# Minibinder variants against a HEAT repeat-containing protein from Pseudomonadota

Target sequence: MTCDLPSDFAAERERLLDPAHDEHEDIIGYLQDYPDPASVPYLKRAIALKPALAYLDYDDYGAYYKKCLWALQAIGTAEAIAVIRECASADDEALRAQALYRLERIAQ

Starting binder: FFERLRGMSPAERRAALIRGLRRYRLRLADSVRDVADDLRFGEANEENMRDVIRELEGIARVIRALLQ

Structure prediction before any mutation:
Amino acid sequence: MTCDLPSDFAAERERLLDPAHDEHEDIIGYLQDYPDPASVPYLKRAIALKPALAYLDYDDYGAYYKKCLWALQAIGTAEAIAVIRECASADDEALRAQALYRLERIAQ
Amino acid sequence: FFERLRGMSPAERRAALIRGLRRYRLRLADSVRDVADDLRFGEANEENMRDVIRELEGIARVIRALLQ
Repeated sequence: MTCDLPSDFAAERERLLDPAHDEHEDIIGYLQDYPDPASVPYLKRAIALKPALAYLDYDDYGAYYKKCLWALQAIGTAEAIAVIRECASADDEALRAQALYRLERIAQ
Repeated sequence: FFERLRGMSPAERRAALIRGLRRYRLRLADSVRDVADDLRFGEANEENMRDVIRELEGIARVIRALLQ
């Protein structure tokens, strides 16, 4: 039970940035369920990892982006929202669309 | 994803299917929450609904593969 939860979220944040595994969405899910402002810079960098995460490219990373943005919304700090706003201006069409949708939900 | 299963050993295929099922479950959770919010606010969003359908179909396909 307690062994299922990370005892050190700092270690999980570092694993999020490691491209050599396929558990990125699981880690983001934990960060969404246990929101912490310390996760914001890691989520921002995780969004930028897209070229290294080819196993997630089946839908132009749409589901991956949505999960990252949900985690940022759950954290909800000014810094988290600023990352979402930056994504709404991204050149990547899939990321931009997901971020614009997320901002609309946050405004409600 | 499903095309890569053909070249795998039975053990590799089962492990990949288990990982695939977990990924579809995590994606479905986000998509269903978005659809529920869309409907709560009186907004039909076809793209979000199609995401839910795609993820459910992925789960069904994984389960069928595990039954074989």

All structures and binding outcomes here are computed, not measured.

1. D34W is predicted to make the binder far inferior to the parent sequence, here the starting design. Asp34, on binder helix 1, forms salt bridges with target Lys66 and Arg102, hydrogen bonds to Trp70, and rests against Trp70 and Tyr101. The mutant has no reliable bound structure, presumably because a bulky, neutral indole cannot replace a carboxylate between two positive charges.

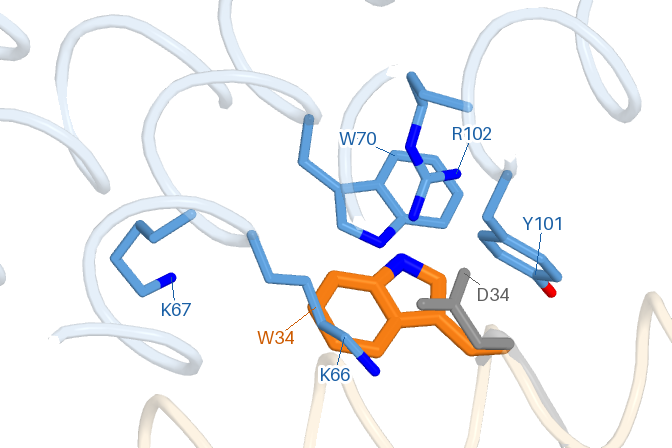
D34W overlaid on the parent's pose, with the old side chain gray, the new one orange, and target Lys66, Lys67, Trp70, Tyr101 and Arg102 blue. Each close-up shows one of several predicted models, with close polar atoms joined by dashes; only those that persist from model to model count as bonds in the text.

2. With R54N, recognition of the target is expected to improve. Arg54 on binder helix 2 pairs with target Asp59, whereas asparagine has no lasting partner. Elsewhere, binder Phe1 gains target Tyr58 and binder Arg4 reaches target Asp57 and the Ala54 backbone, while binder Arg23 stops packing against target Asp22. The new N-terminal contacts may outweigh the losses. R54N is carried forward.

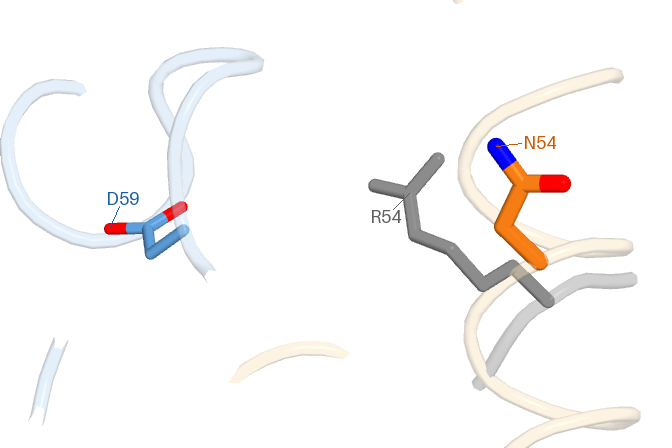
R54N beside target Asp59.

3. Relative to the parent sequence, Y24E/F41A is predicted to bind better. Both edits remove aromatic rings from helix 1: position 24 lets go of target Tyr58, and position 41 now only grazes target Arg105 and Gln108. Binder Asn48 gains a hydrogen bond to target Tyr101, while binder Arg27 loses packing against target Tyr58 and Asp59. These contacts do not clearly explain the gain, and neither edit can be credited alone. Both are kept.

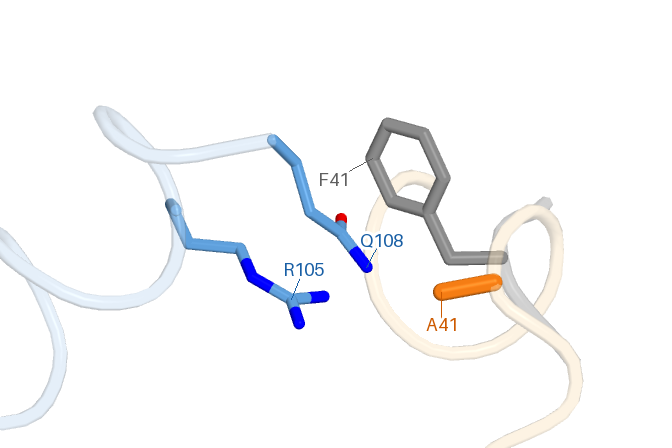
F41A with target Arg105 and Gln108.

4. All told, the N54R mutant is modelled to bind more strongly, and it becomes the parent sequence. Both asparagine and the restored arginine lie against target Tyr61, and binder Asp34 loses its bridge to target Lys66, so the contacts offer no explanation. Since this reverses mutant 2, the preference at position 54 may depend on the rest of the binder.

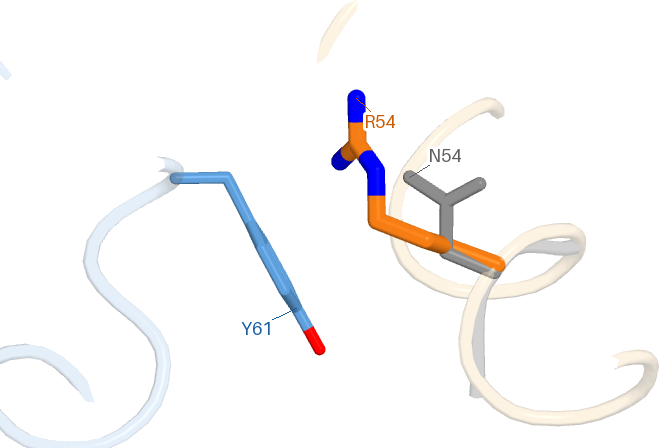
N54R with target Tyr61.

5. For A44V, the computed call is greatly weakened binding, so the parent sequence stands. Neither side chain at this binder loop position holds a contact with the target. The branched valine might strain the loop between the helices, though the interface itself gives no reason.

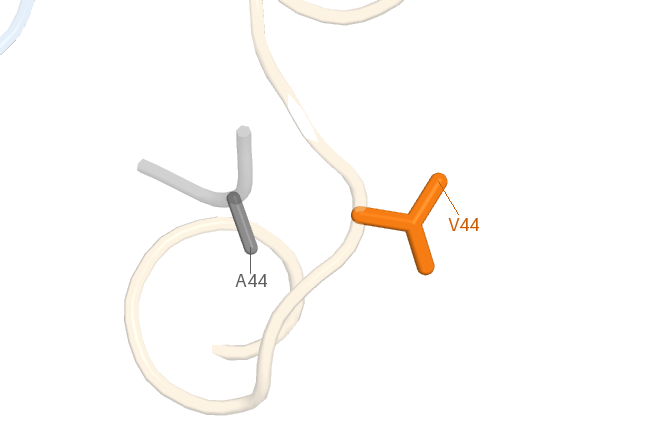
A44V, with the old binder laid onto the new pose and no target residue near enough to draw.

6. For predicted binding, D38E/R61E is strongly detrimental and is dropped. On binder helix 1, Glu38 keeps the hydrogen bond to target Tyr101 but loses aspartate's packing on that ring and its salt bridge to target Arg105. Position 61 on helix 2 has no stable target contact either way, and other contacts shift in both directions. Position 38 is the likelier cause, but this pair cannot establish that.

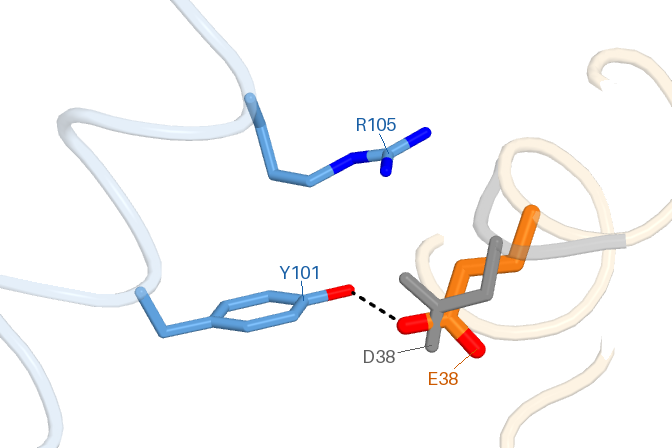
D38E with target Tyr101 and Arg105.

7. E24D is expected to leave the binder far inferior to the parent sequence. Binder Glu24 only brushes target Tyr58, yet shortening it leaves no dependable bound pose. So faint a contact hardly explains the result; aspartate's lower helix propensity could be responsible.

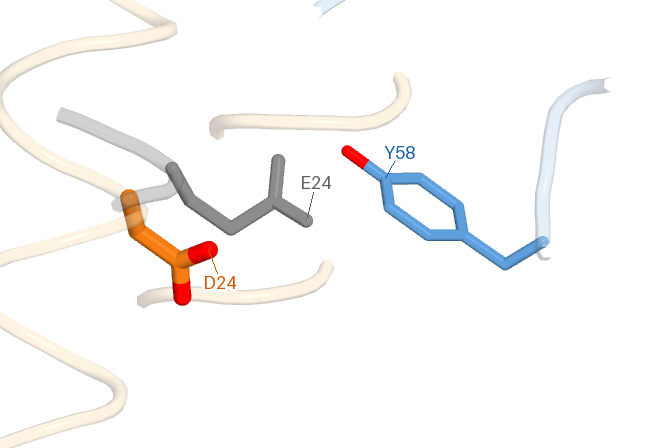
E24D beside target Tyr58.

8. Should D51F be made, recognition is predicted to deteriorate sharply. Asp51 on binder helix 2 sits against target Tyr61 and pairs with target Lys66. Phenylalanine still touches the lysine but cannot balance its charge, which likely matters here. Binder Phe1, Arg19 and Arg23 also lose packing contacts. Asp51 stays.

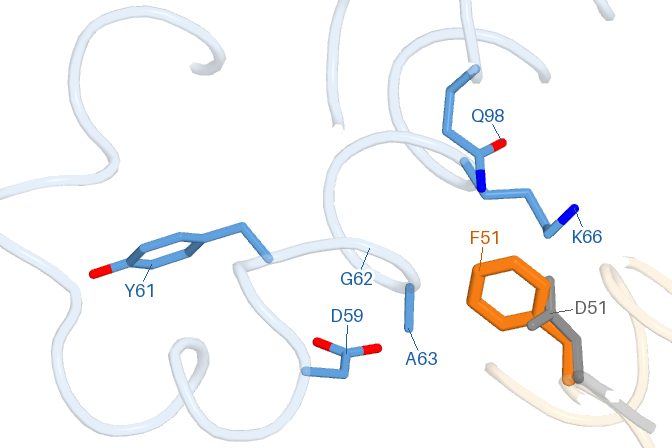
D51F among target Asp59, Tyr61, Gly62, Ala63, Lys66 and Gln98.

9. Compared with the parent sequence, D38E alone is computed to bind far worse. Binder Glu38 retains both the hydrogen bond and the packing with target Tyr101, but again misses target Arg105, and binder Phe1 and Arg23 lose contacts with target Tyr58. This edit is therefore enough for a large drop without R61E. The charge is unchanged, so the extra methylene probably misplaces the carboxylate.

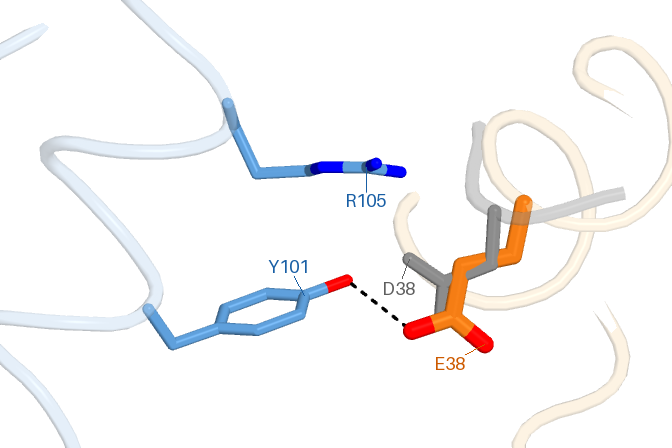
D38E alone, with target Tyr101 and Arg105.

10. Overall, the N45D mutant is predicted to bind much more weakly. Asn45, in the binder loop, makes only glancing contact with target Tyr101, and the mutant cannot be placed on the target with confidence. An added charge near binder Glu43 might disturb the loop, but the contacts leave the cause open.

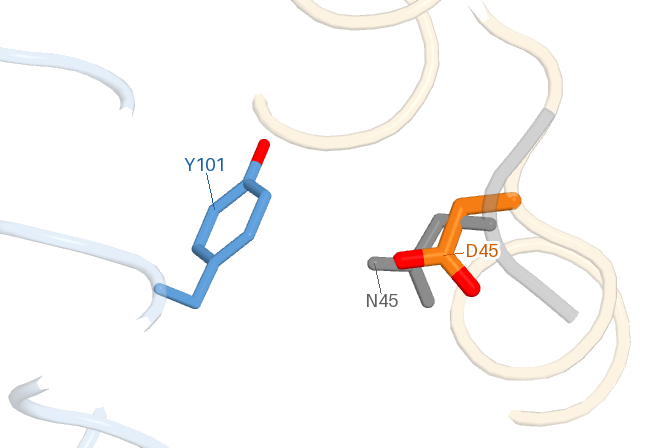
N45D overlaid on the parent's pose, with target Tyr101.

11. For R19F, the prediction is much weaker binding than the parent sequence. Arg19 on binder helix 1 both packs against target Asp22 and forms a salt bridge with it. Phenylalanine preserves only the packing, while other contacts rearrange. This suggests that the acidic target loop needs a countercharge more than a hydrophobic neighbor.

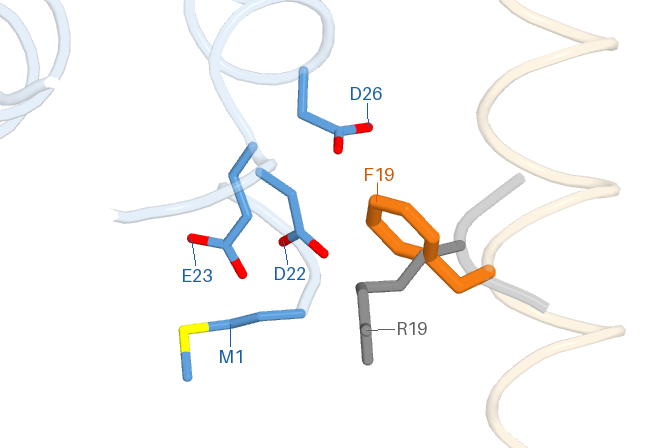
R19F with target Met1, Asp22, Glu23 and Asp26.

12. For modelled binding, R33F is highly detrimental. Arg33 on binder helix 1 lies against target Trp70, and with phenylalanine no trustworthy complex emerges. Pairing two aromatic rings sounds reasonable, but arginine offers flexibility and a possible cation–π interaction, either of which may suit this site better.

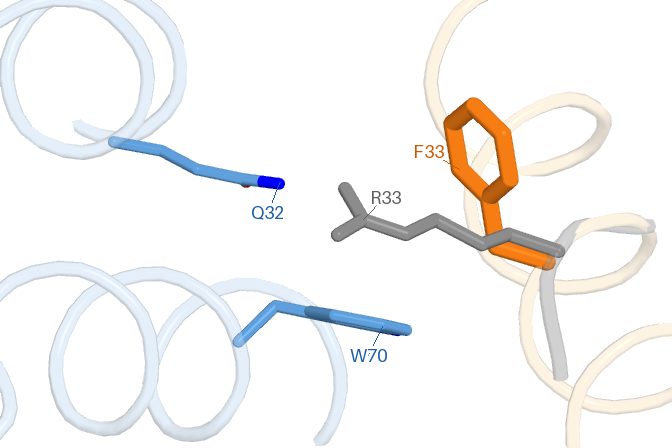
R33F overlaid on the parent's pose, with target Gln32 and Trp70.

13. R23Y/A41M makes the binder far inferior to the parent sequence in predicted binding. On helix 1, binder Arg23 leans on target Glu25 and Tyr55 and hydrogen bonds to target Tyr58, while binder Ala41 scarcely reaches target Arg105 and Gln108. The mutant's placement is uncertain. Lost charge at 23, added bulk at 41, or both could be responsible.

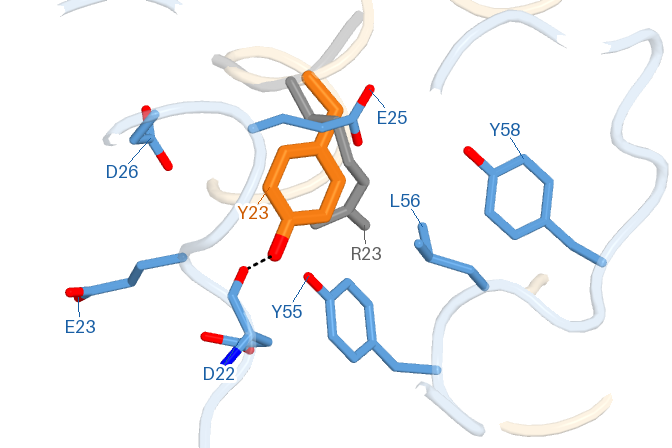
R23Y with target residues including Asp22, Glu25, Tyr55 and Tyr58.

14. With R27Y, recognition is expected to deteriorate severely. Arg27 on binder helix 1 bridges to target Glu25 and Asp59 and contacts target Ala63. Tyrosine cannot form either salt bridge, which plausibly explains why the mutant finds no convincing binding mode.

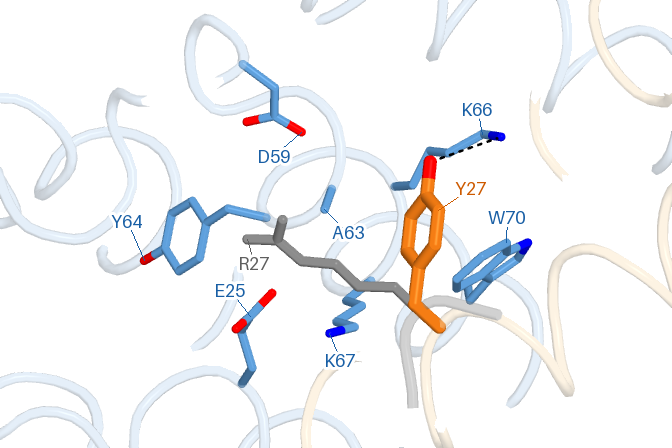
R27Y with target residues including Glu25, Asp59 and Ala63.

15. Relative to the parent sequence, R23K is predicted to bind far worse. The lysine abandons arginine's partners, target Glu25, Tyr55 and Tyr58, for the side chain and backbone of target Asp22. Binder Arg19 meanwhile loses its hold on that same aspartate, perhaps through competition. Positive charge alone seems insufficient, so Arg23 stays.

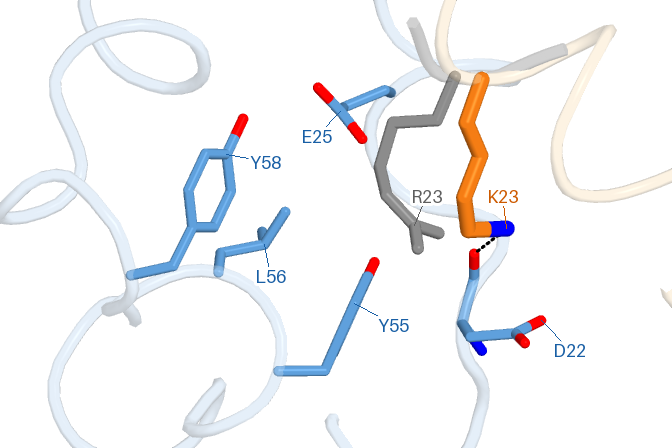
R23K with target Asp22, Glu25, Tyr55, Leu56 and Tyr58.

16. All told, the V32S/E55R mutant is computed to bind more strongly, and both edits join the parent sequence. Position 32 on helix 1 has no persistent target contact before or after. On helix 2, position 55 trades a hydrogen bond to target Tyr61 for light contact with target Asp60, Tyr61 and Ala63. Binder Arg22 gains a bridge to target Glu23, and binder Arg27 switches from target Asp59 to Asp60 and hydrogen bonds to Tyr58, while binder Arg23 and Ser31 lose hydrogen bonds. A positive charge near this acidic loop may help, but neither edit is tested alone.

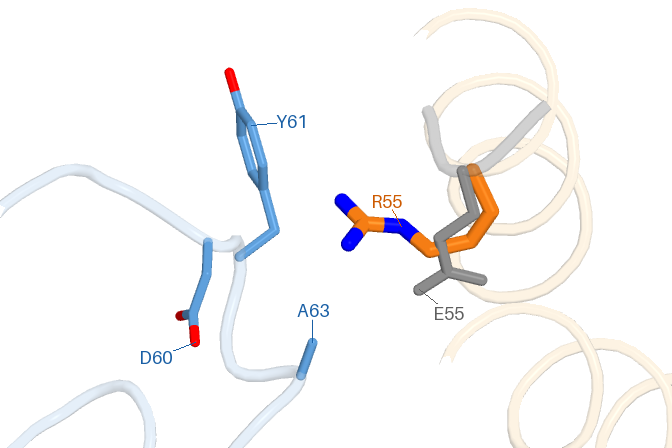
E55R with target Asp60, Tyr61 and Ala63.

17. For D37Y/N48M, the modelled call is greatly weakened binding, and neither edit is kept. Asp37 on binder helix 1 just skims target Trp70 and Arg105, while Asn48 on binder helix 2 hydrogen bonds to target Tyr101. The mutant yields no well-defined complex. Tyrosine may crowd the interface and methionine lacks the hydrogen-bonding amide, but their effects cannot be separated.

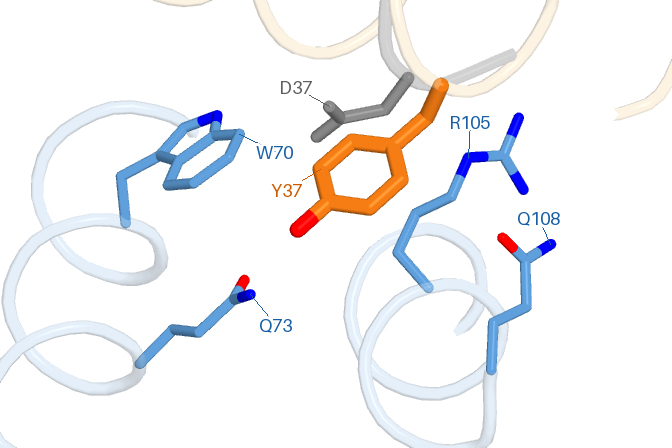
D37Y with target Trp70, Gln73, Arg105 and Gln108.

The best design overall is mutant 16, which carries Y24E/V32S/F41A/E55R and is predicted to bind far better than the start, with a confidently modelled interface.

Final sequence: FFERLRGMSPAERRAALIRGLRRERLRLADSSRDVADDLRAGEANEENMRDVIRRLEGIARVIRALLQ

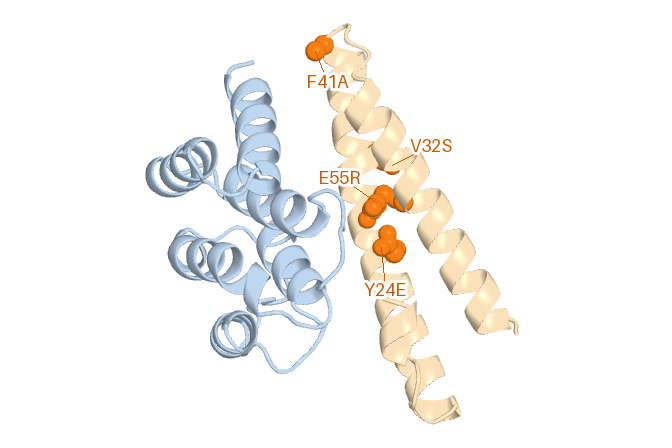
The final complex, with the target pale blue, the binder pale orange, and side chains that differ from the start as orange spheres.

The predictions favor a first helix that matches two oppositely charged patches on the target. Binder arginines 19, 22, 23 and 27 face the acidic patch of target Asp22, Glu23, Glu25, Asp26 and Asp60. Binder Asp30, Asp34 and Asp38, helped by loop Glu43, meet target Lys66, Lys67, Arg102 and Arg105. The predictions also favor keeping binder Arg33 against target Trp70 and aspartate at binder position 51. Binder Asn48 adds a hydrogen bond to target Tyr101, and binder Phe1 and Arg54 rest on target Tyr58 and Tyr61, respectively.

Aromatic rings appear dispensable at binder positions 24 and 41, and are disfavored at 19, 27, 33, 34 and 51. Even the charge-preserving edits R23K, E24D and D38E are predicted to cost a great deal, so side-chain length and shape seem to matter alongside charge. The predictions likewise favor leaving binder loop residues Ala44 and Asn45 alone, however little they touch the target.